# Reshaping a nanobody's interface with an HTH cro/C1-type protein

The starting design was a nanobody (VHH) set against an HTH cro/C1-type domain-containing protein from Rhizobiaceae, with all three CDRs and part of its framework in contact.

Target sequence: MEKDPSAALIVGQSLRDHLHASGLSTEQLATRLGIKQGAKMMNLITGRHYFPPDLIEAAVEALGIEPNHFTRAVLRQFFSEEAVDYMCKALSNGPPDTPDELADR

Starting nanobody: QVQLQESGGGLVQTGGSLRLSCKASGRTFSINAMAWSRQAPGKQREFVASINWDSGRTYYSGSVKGRFTVSRDNAKETVYLQMNDLKPEDSAVYYCAAFVDDDGDDPDYIIDYWGRGTQVTVSS

Co-folded model of the target and the binder:
């Protein structure tokens, strides 16, 4: 498994671009992500810390990010492009049904 | 600590080419990746291109893909950025960066080192 710090830089750039477009402050984003430490939020948006995959949904919702490209960028921090391509392909064939999926359709 | 020195910037006409170099020195054995970023006056620094040290994989921003090529010379610990078909929008200070995994407390923290930058000016 190969961590890629340049992918963290790309995620940070995406976060900064969307902050500018959304008009949210860095502090407002940190609040929506549940990040209490301003230094950690700054490290994420500058690419000095890998963006946690657990925070993808919150970031997408807070900033209105297109979720496919952002999710791929976040995964690329930890997985090769080939692995991310396969994960996306495999998951697009449909997840197993869950009790809650009827409510979401 | 890693020190980075960029060179190769200058003035060039639209459609022209330049090659930037970035020489790494110091504790270079710990470098995981190197990258180029750029900053134009009044704008935020933006990612341009990167190369992963162990896999050799390269990545490019959409604005430069197909026109710029990042490469490396491991024997000289040098990374290059070949810039072709230059446009006035490419005018910026170009910075070289090196990234290392040297964090005992937070394995997801990334230590980065940056050069002083080299000016590229593309005239019409």
């Amino acid at each position: 498994m190969e961590k890629d710090p340049s992918a963290a830089l790309i995620v940070g750039q995406s976060l900064r671009d969307h902050l500018h477009a959304s008009g949210l402050s860095t502090e407002q984003l940190a609040t929506r992500l549940g990040i209490k430490q301003g230094a950690k939020m700054m490290n994420l948006i500058t690419g000095r810390h890998y963006f946690p995959p657990d925070l993808i949904e919150a970031a997408v919702e807070a900033l209105g990010i297109e979720p496919n490209h952002f999710t791929r960028a976040v995964l690329r921090q930890f997985f090769s492009e080939e692995a991310v391509d396969y994960m996306c392909k495999a998951l697009s064939n449909g997840p197993p049904d869950t009790p809650d999926e009827l409510a979401d359709r | 600590q890693v020190q980075l020195q960029e060179s190769g910037g200058g003035l060039v006409q639209t459609g022209g080419s330049l090659r930037l170099s970035c020489k790494a020195s110091g504790r270079t054995f710990s470098i995981n990746a190197m990258a180029w970023s750029r900053q134009a006056p009044g704008k935020q620094r933006e990612f341009v291109a990167s190369i992963n040290w162990d896999s050799g994989r390269t990545y490019y921003s959409g604005s430069v893909k197909g026109r710029f090529t990042v490469s490396r010379d491991n024997a000289k610990e040098t990374v290059y950025l070949q810039m072709n078909d230059l446009k006035p929008e490419d005018s910026a200070v170009y910075y070289c960066a090196a990234f290392v995994d040297d964090d005992g407390d937070d394995p997801d923290y990334i230590i980065d080192y940056w050069g002083r930058g080299t000016q590229v000016t593309v005239s019409s």

Residues are numbered sequentially along each chain, without an antibody numbering scheme. The nanobody's N32, A33 and F99 gathered around the target's P5, near the start of a helix. CDR2 faced the neighboring E2, D4 and S6, and also reached R76 and E82. CDR3 ran along the target's R48–Y50 loop, pairing backbone with backbone, while framework residues F47 and Q44 met the target's I10 and H20.

Every structure and outcome here was computed, and none was measured in a lab. Each mutant was built on, and compared with, the best design up to that point, called the working design.

## Y59R/I110A

The predicted effect of Y59R/I110A was negative. In CDR2, Y59 had rested against the target's D4 and R76. In CDR3, I110 had nestled among the target's P5, R48, H49 and Y50, with a backbone hydrogen bond to R48. The mutant could not be placed reliably, leaving no new contacts to interpret. Alanine removes much of isoleucine's hydrophobic surface, but either substitution could have been responsible.

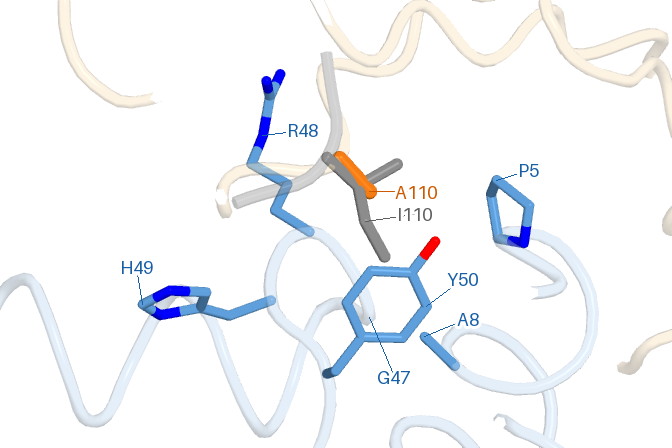
I110A beside the target's P5 and R48–Y50, with the old side chain in gray, the new one in orange and target residues in blue. Here and below, any dashes link polar atoms that lie close in one sampled model; the description keeps to bonds found in a majority of the models.

## N52R

N52R improved the modelled interface. In CDR2, asparagine had offered a hydrogen bond to the target's E2. Arginine formed salt bridges with E2 and D4 and hydrogen-bonded to the backbone of K3 between them. A long, positive side chain seemed well suited to this acidic stretch, and N52R entered the working design.

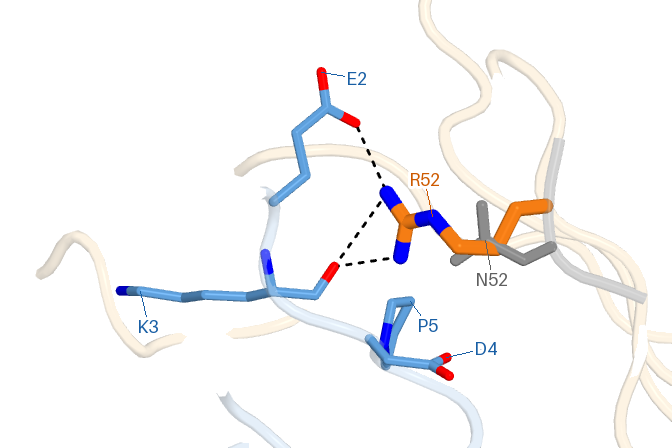
N52R with the target's E2, K3, D4 and P5.

## Y59K/Y109L

Y59K/Y109L scored above the working design, and both substitutions were kept. Y59, by then lying against the target's I10 and R76, gave way to a lysine that formed a salt bridge with D4, despite the nearby positive charge of R76. In CDR3, Y109 had leaned on the target's N43 and R48, whereas leucine only grazed those residues and H49. The new salt bridge was a plausible source of the gain, though the pair did not separate the two effects.

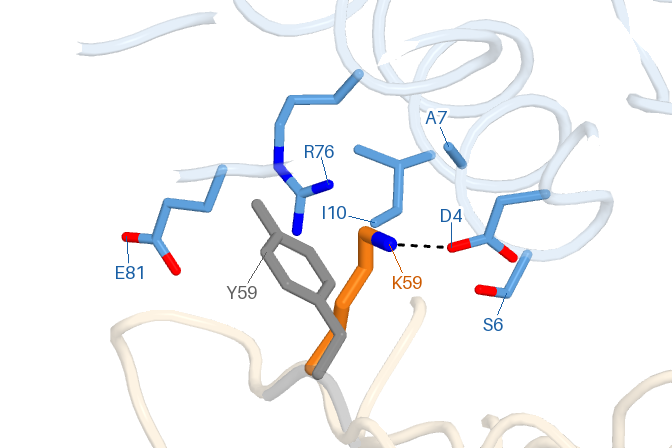
Y59K with the target's D4, I10 and R76 among the surrounding residues.

## I110V

I110V was expected to reduce affinity sharply. Valine, one carbon smaller, retained the contacts with the target's P5, R48, H49 and Y50 and the backbone bond to R48. Nearby, the nanobody's D108 lost its packing against the target's Y50. That might reflect a small shift in CDR3, but the contacts did little to explain so large a drop.

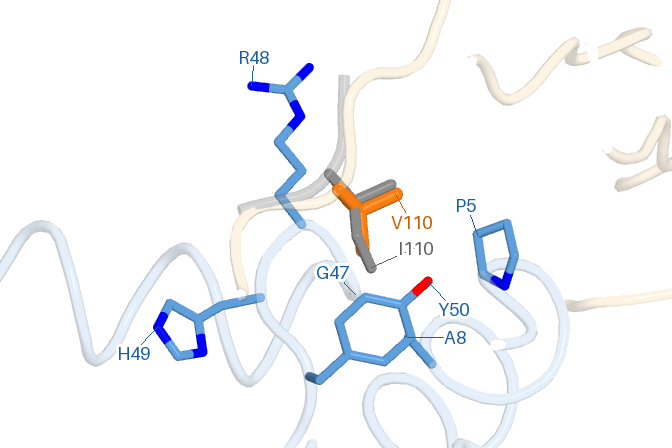
I110V between the target's P5 and its G47–Y50 loop.

## S50N/L109Y/D112Y

With S50N/L109Y/D112Y, the modelled interface deteriorated badly. The nanobody adopted a different pose, in which the restored Y109 paired its backbone with the target's Y50 and lay against Y50, P52 and F78. In CDR2, S50 had hydrogen-bonded to the target's S6, and in CDR3, D112 had rested on R48. Neither replacement held a consistent contact. With the whole pose changed, no single substitution could be blamed.

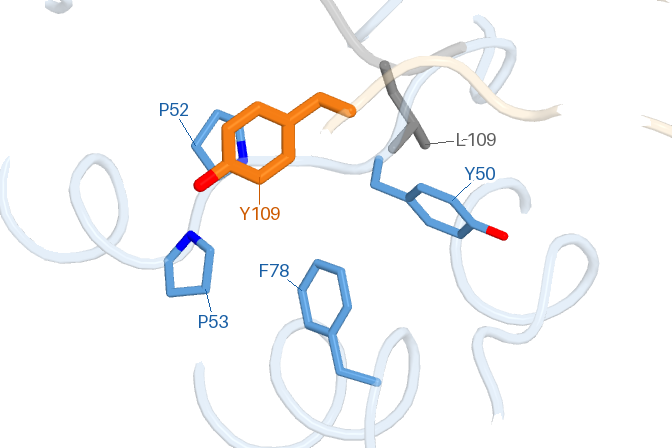
L109Y near the target's Y50, P52, P53 and F78, with the old binder laid onto the new pose.

## D112Y

On its own, D112Y scored far below the working design. Aspartate had sat against the target's R48, a natural partner for a small acidic group. With the bulky, neutral tyrosine, no dependable binding position emerged. The ring may have been hard to accommodate in this version of the nanobody, but there were no contacts to check that against.

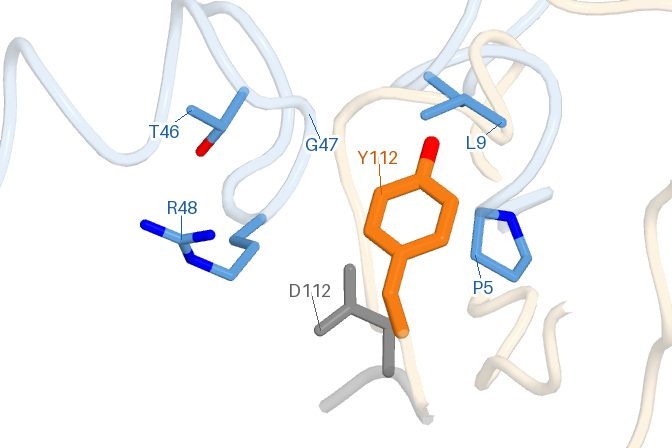
D112Y near the target's L9 and T46–R48, with the mutant laid onto the earlier design's pose.

## S50N

S50N alone had a strongly negative predicted effect. Serine had hydrogen-bonded to the target's S6. Asparagine did so too, while also pressing against S6 and adding a hydrogen bond to D4. These contacts looked favorable and did not account for the result, although the larger amide may have fitted poorly among its existing neighbors.

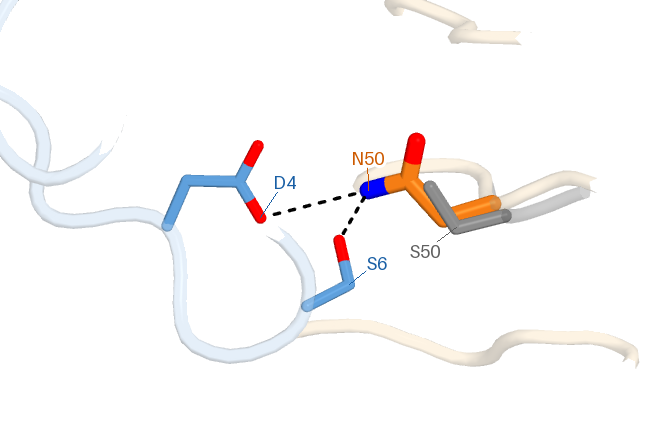
S50N with the target's D4 and S6.

## S50Y

S50Y was expected to hurt considerably. The ring spread across the target's D4, P5 and S6, giving up serine's hydrogen bond. Elsewhere, the nanobody's Q44 gained a hydrogen bond to D17 and its F47 reached S6. However, N32 left the target's P5, F47 lost a backbone hydrogen bond to Q13, and R52 lost its bond to the K3 backbone. Such scattered changes suggested that the interface had shifted to make room.

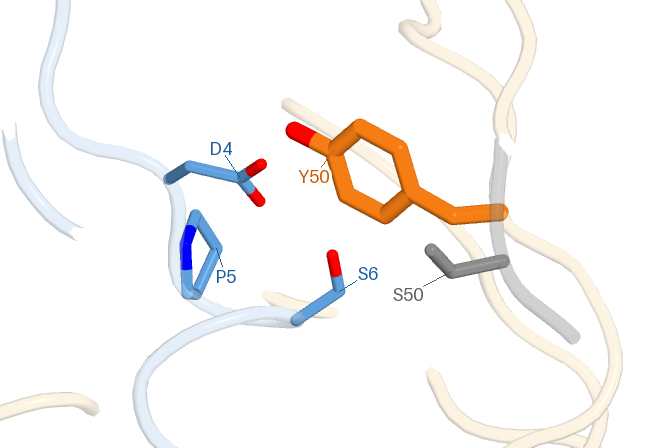
S50Y with the target's D4, P5 and S6.

## R57S

R57S left the predicted affinity about where it was. In CDR2, arginine had formed a salt bridge with the target's E82, while the short serine found no lasting partner. The bridge apparently contributed little, as is common when charged groups can be satisfied by water instead. The working design kept R57.

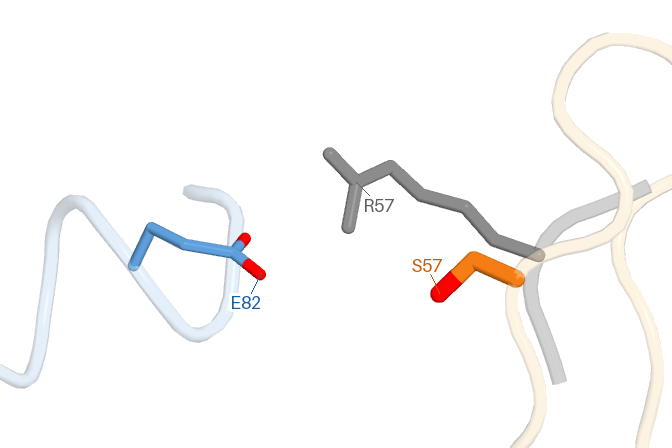
R57S and the target's E82.

## K59H

The modelled interface deteriorated with K59H. Histidine contacted the target's I10 and hydrogen-bonded to R76, removing the pairing of positive charges there. It also gave up lysine's salt bridge with D4, and the nanobody's N32 slipped off P5. This suggested that reaching D4 was worth more than being a comfortable neighbor to R76.

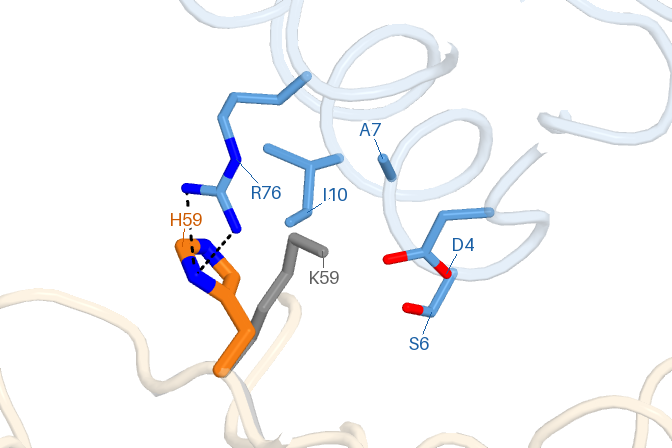
K59H with the target's D4, S6, A7, I10 and R76.

## S50H

S50H fell well below the working design. An imidazole ring replaced the small hydroxyl that had bonded to the target's S6, and the complex could not be modelled with confidence. Histidine can form hydrogen bonds too, so its bulk was a likelier problem than its polarity.

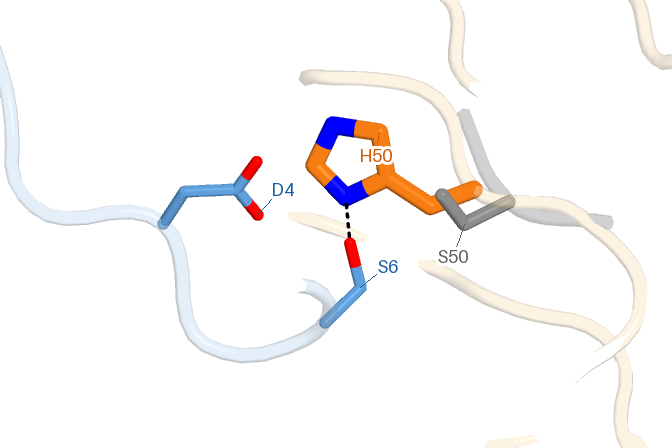
S50H beside the target's D4 and S6.

## L109D

L109D was expected to reduce affinity. Leucine had brushed the target's N43, R48 and H49. Aspartate only skimmed R48 and H49, forming no salt bridge with the arginine. These faint contacts explained little, though another negative charge beside the nanobody's own D106 and D108 may have been unfavorable.

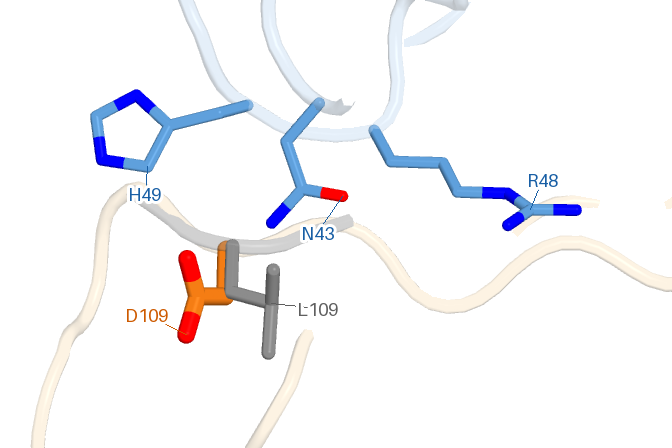
L109D near the target's N43, R48 and H49.

## L109S

The predicted effect of L109S was neutral, and leucine stayed. Like aspartate, serine lost the light touch on the target's N43 and remained at the fringe of R48 and H49. Leucine's hydrophobic bulk therefore seemed dispensable, which pointed toward charge as the trouble with aspartate.

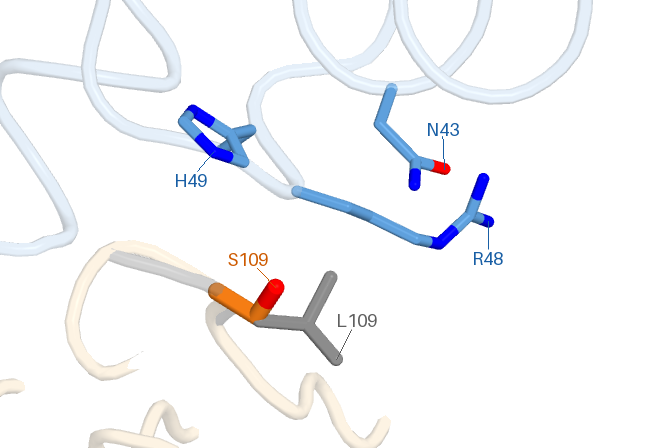
L109S near the target's N43, R48 and H49.

## L109K/D112R

L109K/D112R scored level with the working design and was not adopted. Lysine made only glancing contact with the target's R48 and H49. Where D112 had rested on R48, arginine hydrogen-bonded to the backbone of the target's T46 and G47, but brought its positive charge near R48. The new bonds and the repulsion may have offset each other.

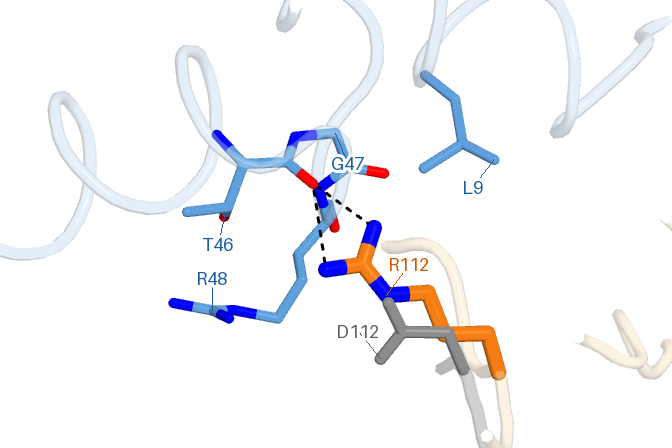
D112R with the target's L9, T46, G47 and R48.

## D108N/I110V/D112N

D108N/I110V/D112N made little difference to the modelled interface and was set aside. N108 traded the salt bridge with the target's K3 for a hydrogen bond, keeping the H49 contact and the backbone bond to Y50 but not the packing against it. V110 preserved isoleucine's contacts, and N112 sat loosely by the target's T46–R48. Elsewhere, the nanobody's Q44 gained a hydrogen bond to the R16 backbone, while N32 lost P5 and D106 lost its bond to H49.

I110V had been very costly alone, so its effect evidently depended on its neighbors. The contacts did not reveal how.

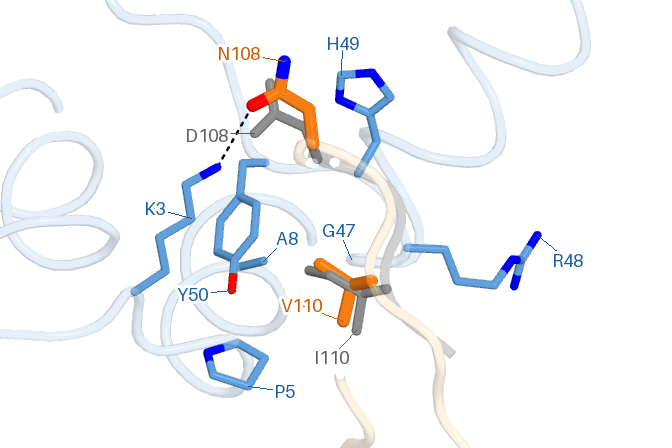
I110V and D108N with the target's K3, P5 and R48–Y50.

## S50K

S50K was predicted to weaken binding greatly. Lysine replaced the serine bonded to the target's S6, and although the acidic D4 was close by, no trustworthy arrangement of the complex resulted. As with the other larger residues tried here, a shortage of room was a plausible cause.

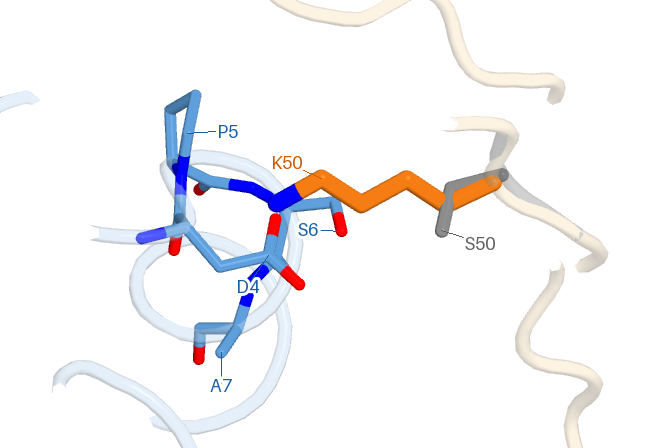
S50K near the target's D4–A7, with the mutant laid onto the earlier design's pose.

## D54E

D54E was expected neither to help nor to hurt, and aspartate remained. In CDR2, D54 had sat near the target's similarly negative E2. Glutamate had no persistent target contact, and the nanobody's N32 lost touch with P5. Any relief from repulsion was apparently too small to matter.

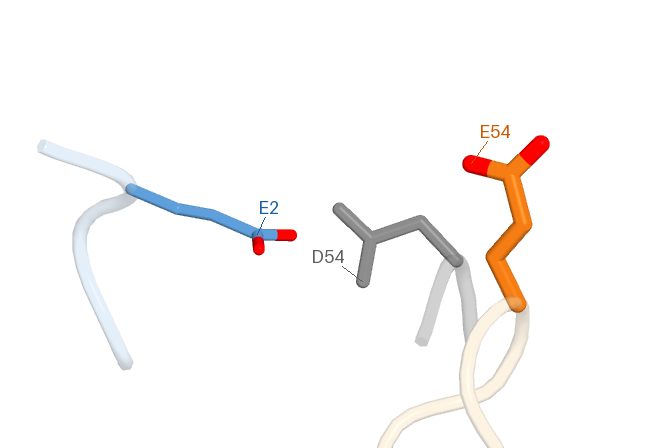
D54E and the target's E2.

## A33V/S50N/D112Y

A33V/S50N/D112Y was expected to enhance affinity and became the working design. In CDR1, valine kept alanine's contact with the target's P5 while offering more hydrophobic surface. N50 hydrogen-bonded to D4 as well as S6. Y112 retained the R48 contact, reached the target's L9 and hydrogen-bonded to the T46 backbone. The nanobody's F47 gained contact with S6 but lost its backbone bond to Q13, N32 left P5, and D54 no longer crowded E2.

S50N and D112Y had each fared very poorly alone, and also together with L109Y. Valine may have seated the nanobody in a way that accommodated both, but A33V was never tested alone, so the credit belonged to the combination.

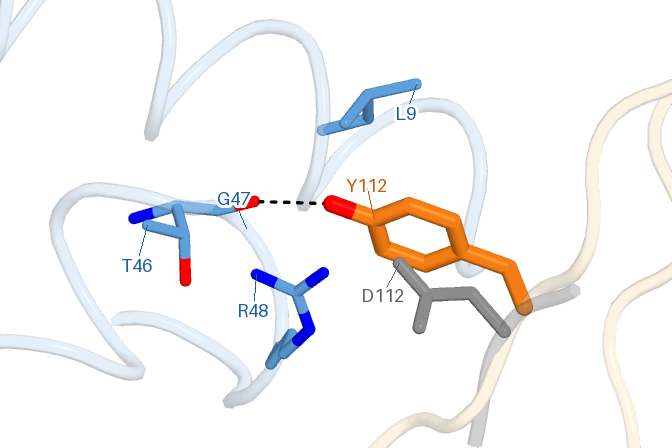
D112Y with the target's L9, T46, G47 and R48.

## The resulting design

The best design overall carried A33V/S50N/N52R/Y59K/Y109L/D112Y. It scored far above the start, with moderate confidence in its predicted interface.

Final nanobody: QVQLQESGGGLVQTGGSLRLSCKASGRTFSINVMAWSRQAPGKQREFVANIRWDSGRTKYSGSVKGRFTVSRDNAKETVYLQMNDLKPEDSAVYYCAAFVDDDGDDPDLIIYYWGRGTQVTVSS

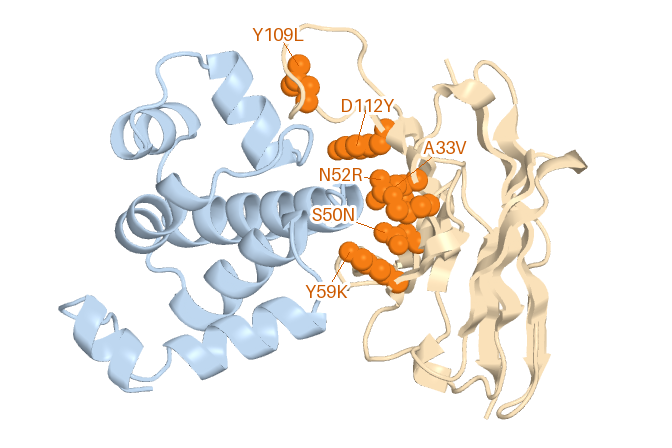
The whole final complex, with the target in pale blue, the nanobody in pale orange and the side chains that differ from the start as orange spheres.

## What this target wants from a binder

The predictions favored long, positive side chains facing the target's acidic N-terminus. In the final model, the nanobody's R52 paired with E2 and its K59 with D4. Histidine at 59 did less well, whereas the bridge from R57 to the target's E82 appeared expendable.

They also favored hydrophobic cover over the target's P5 and L9. The nanobody's V33, F99 and I110 surrounded P5, while F99, Y112 and W114 covered L9, and F47 lay on S6 and I10. CDR3 held the target's R48–Y50 loop through backbone hydrogen bonds from D108 and I110, with D108 also bridging to K3. Isoleucine was the safest choice at 110. Position 109 accepted leucine or serine, but aspartate was best avoided.

At nanobody position 50, the models preferred a compact hydrogen-bonding residue facing S6, and disfavored tyrosine, histidine and lysine. Even asparagine there, like tyrosine at 112, was favored only as part of A33V/S50N/D112Y, so those three substitutions are best carried together.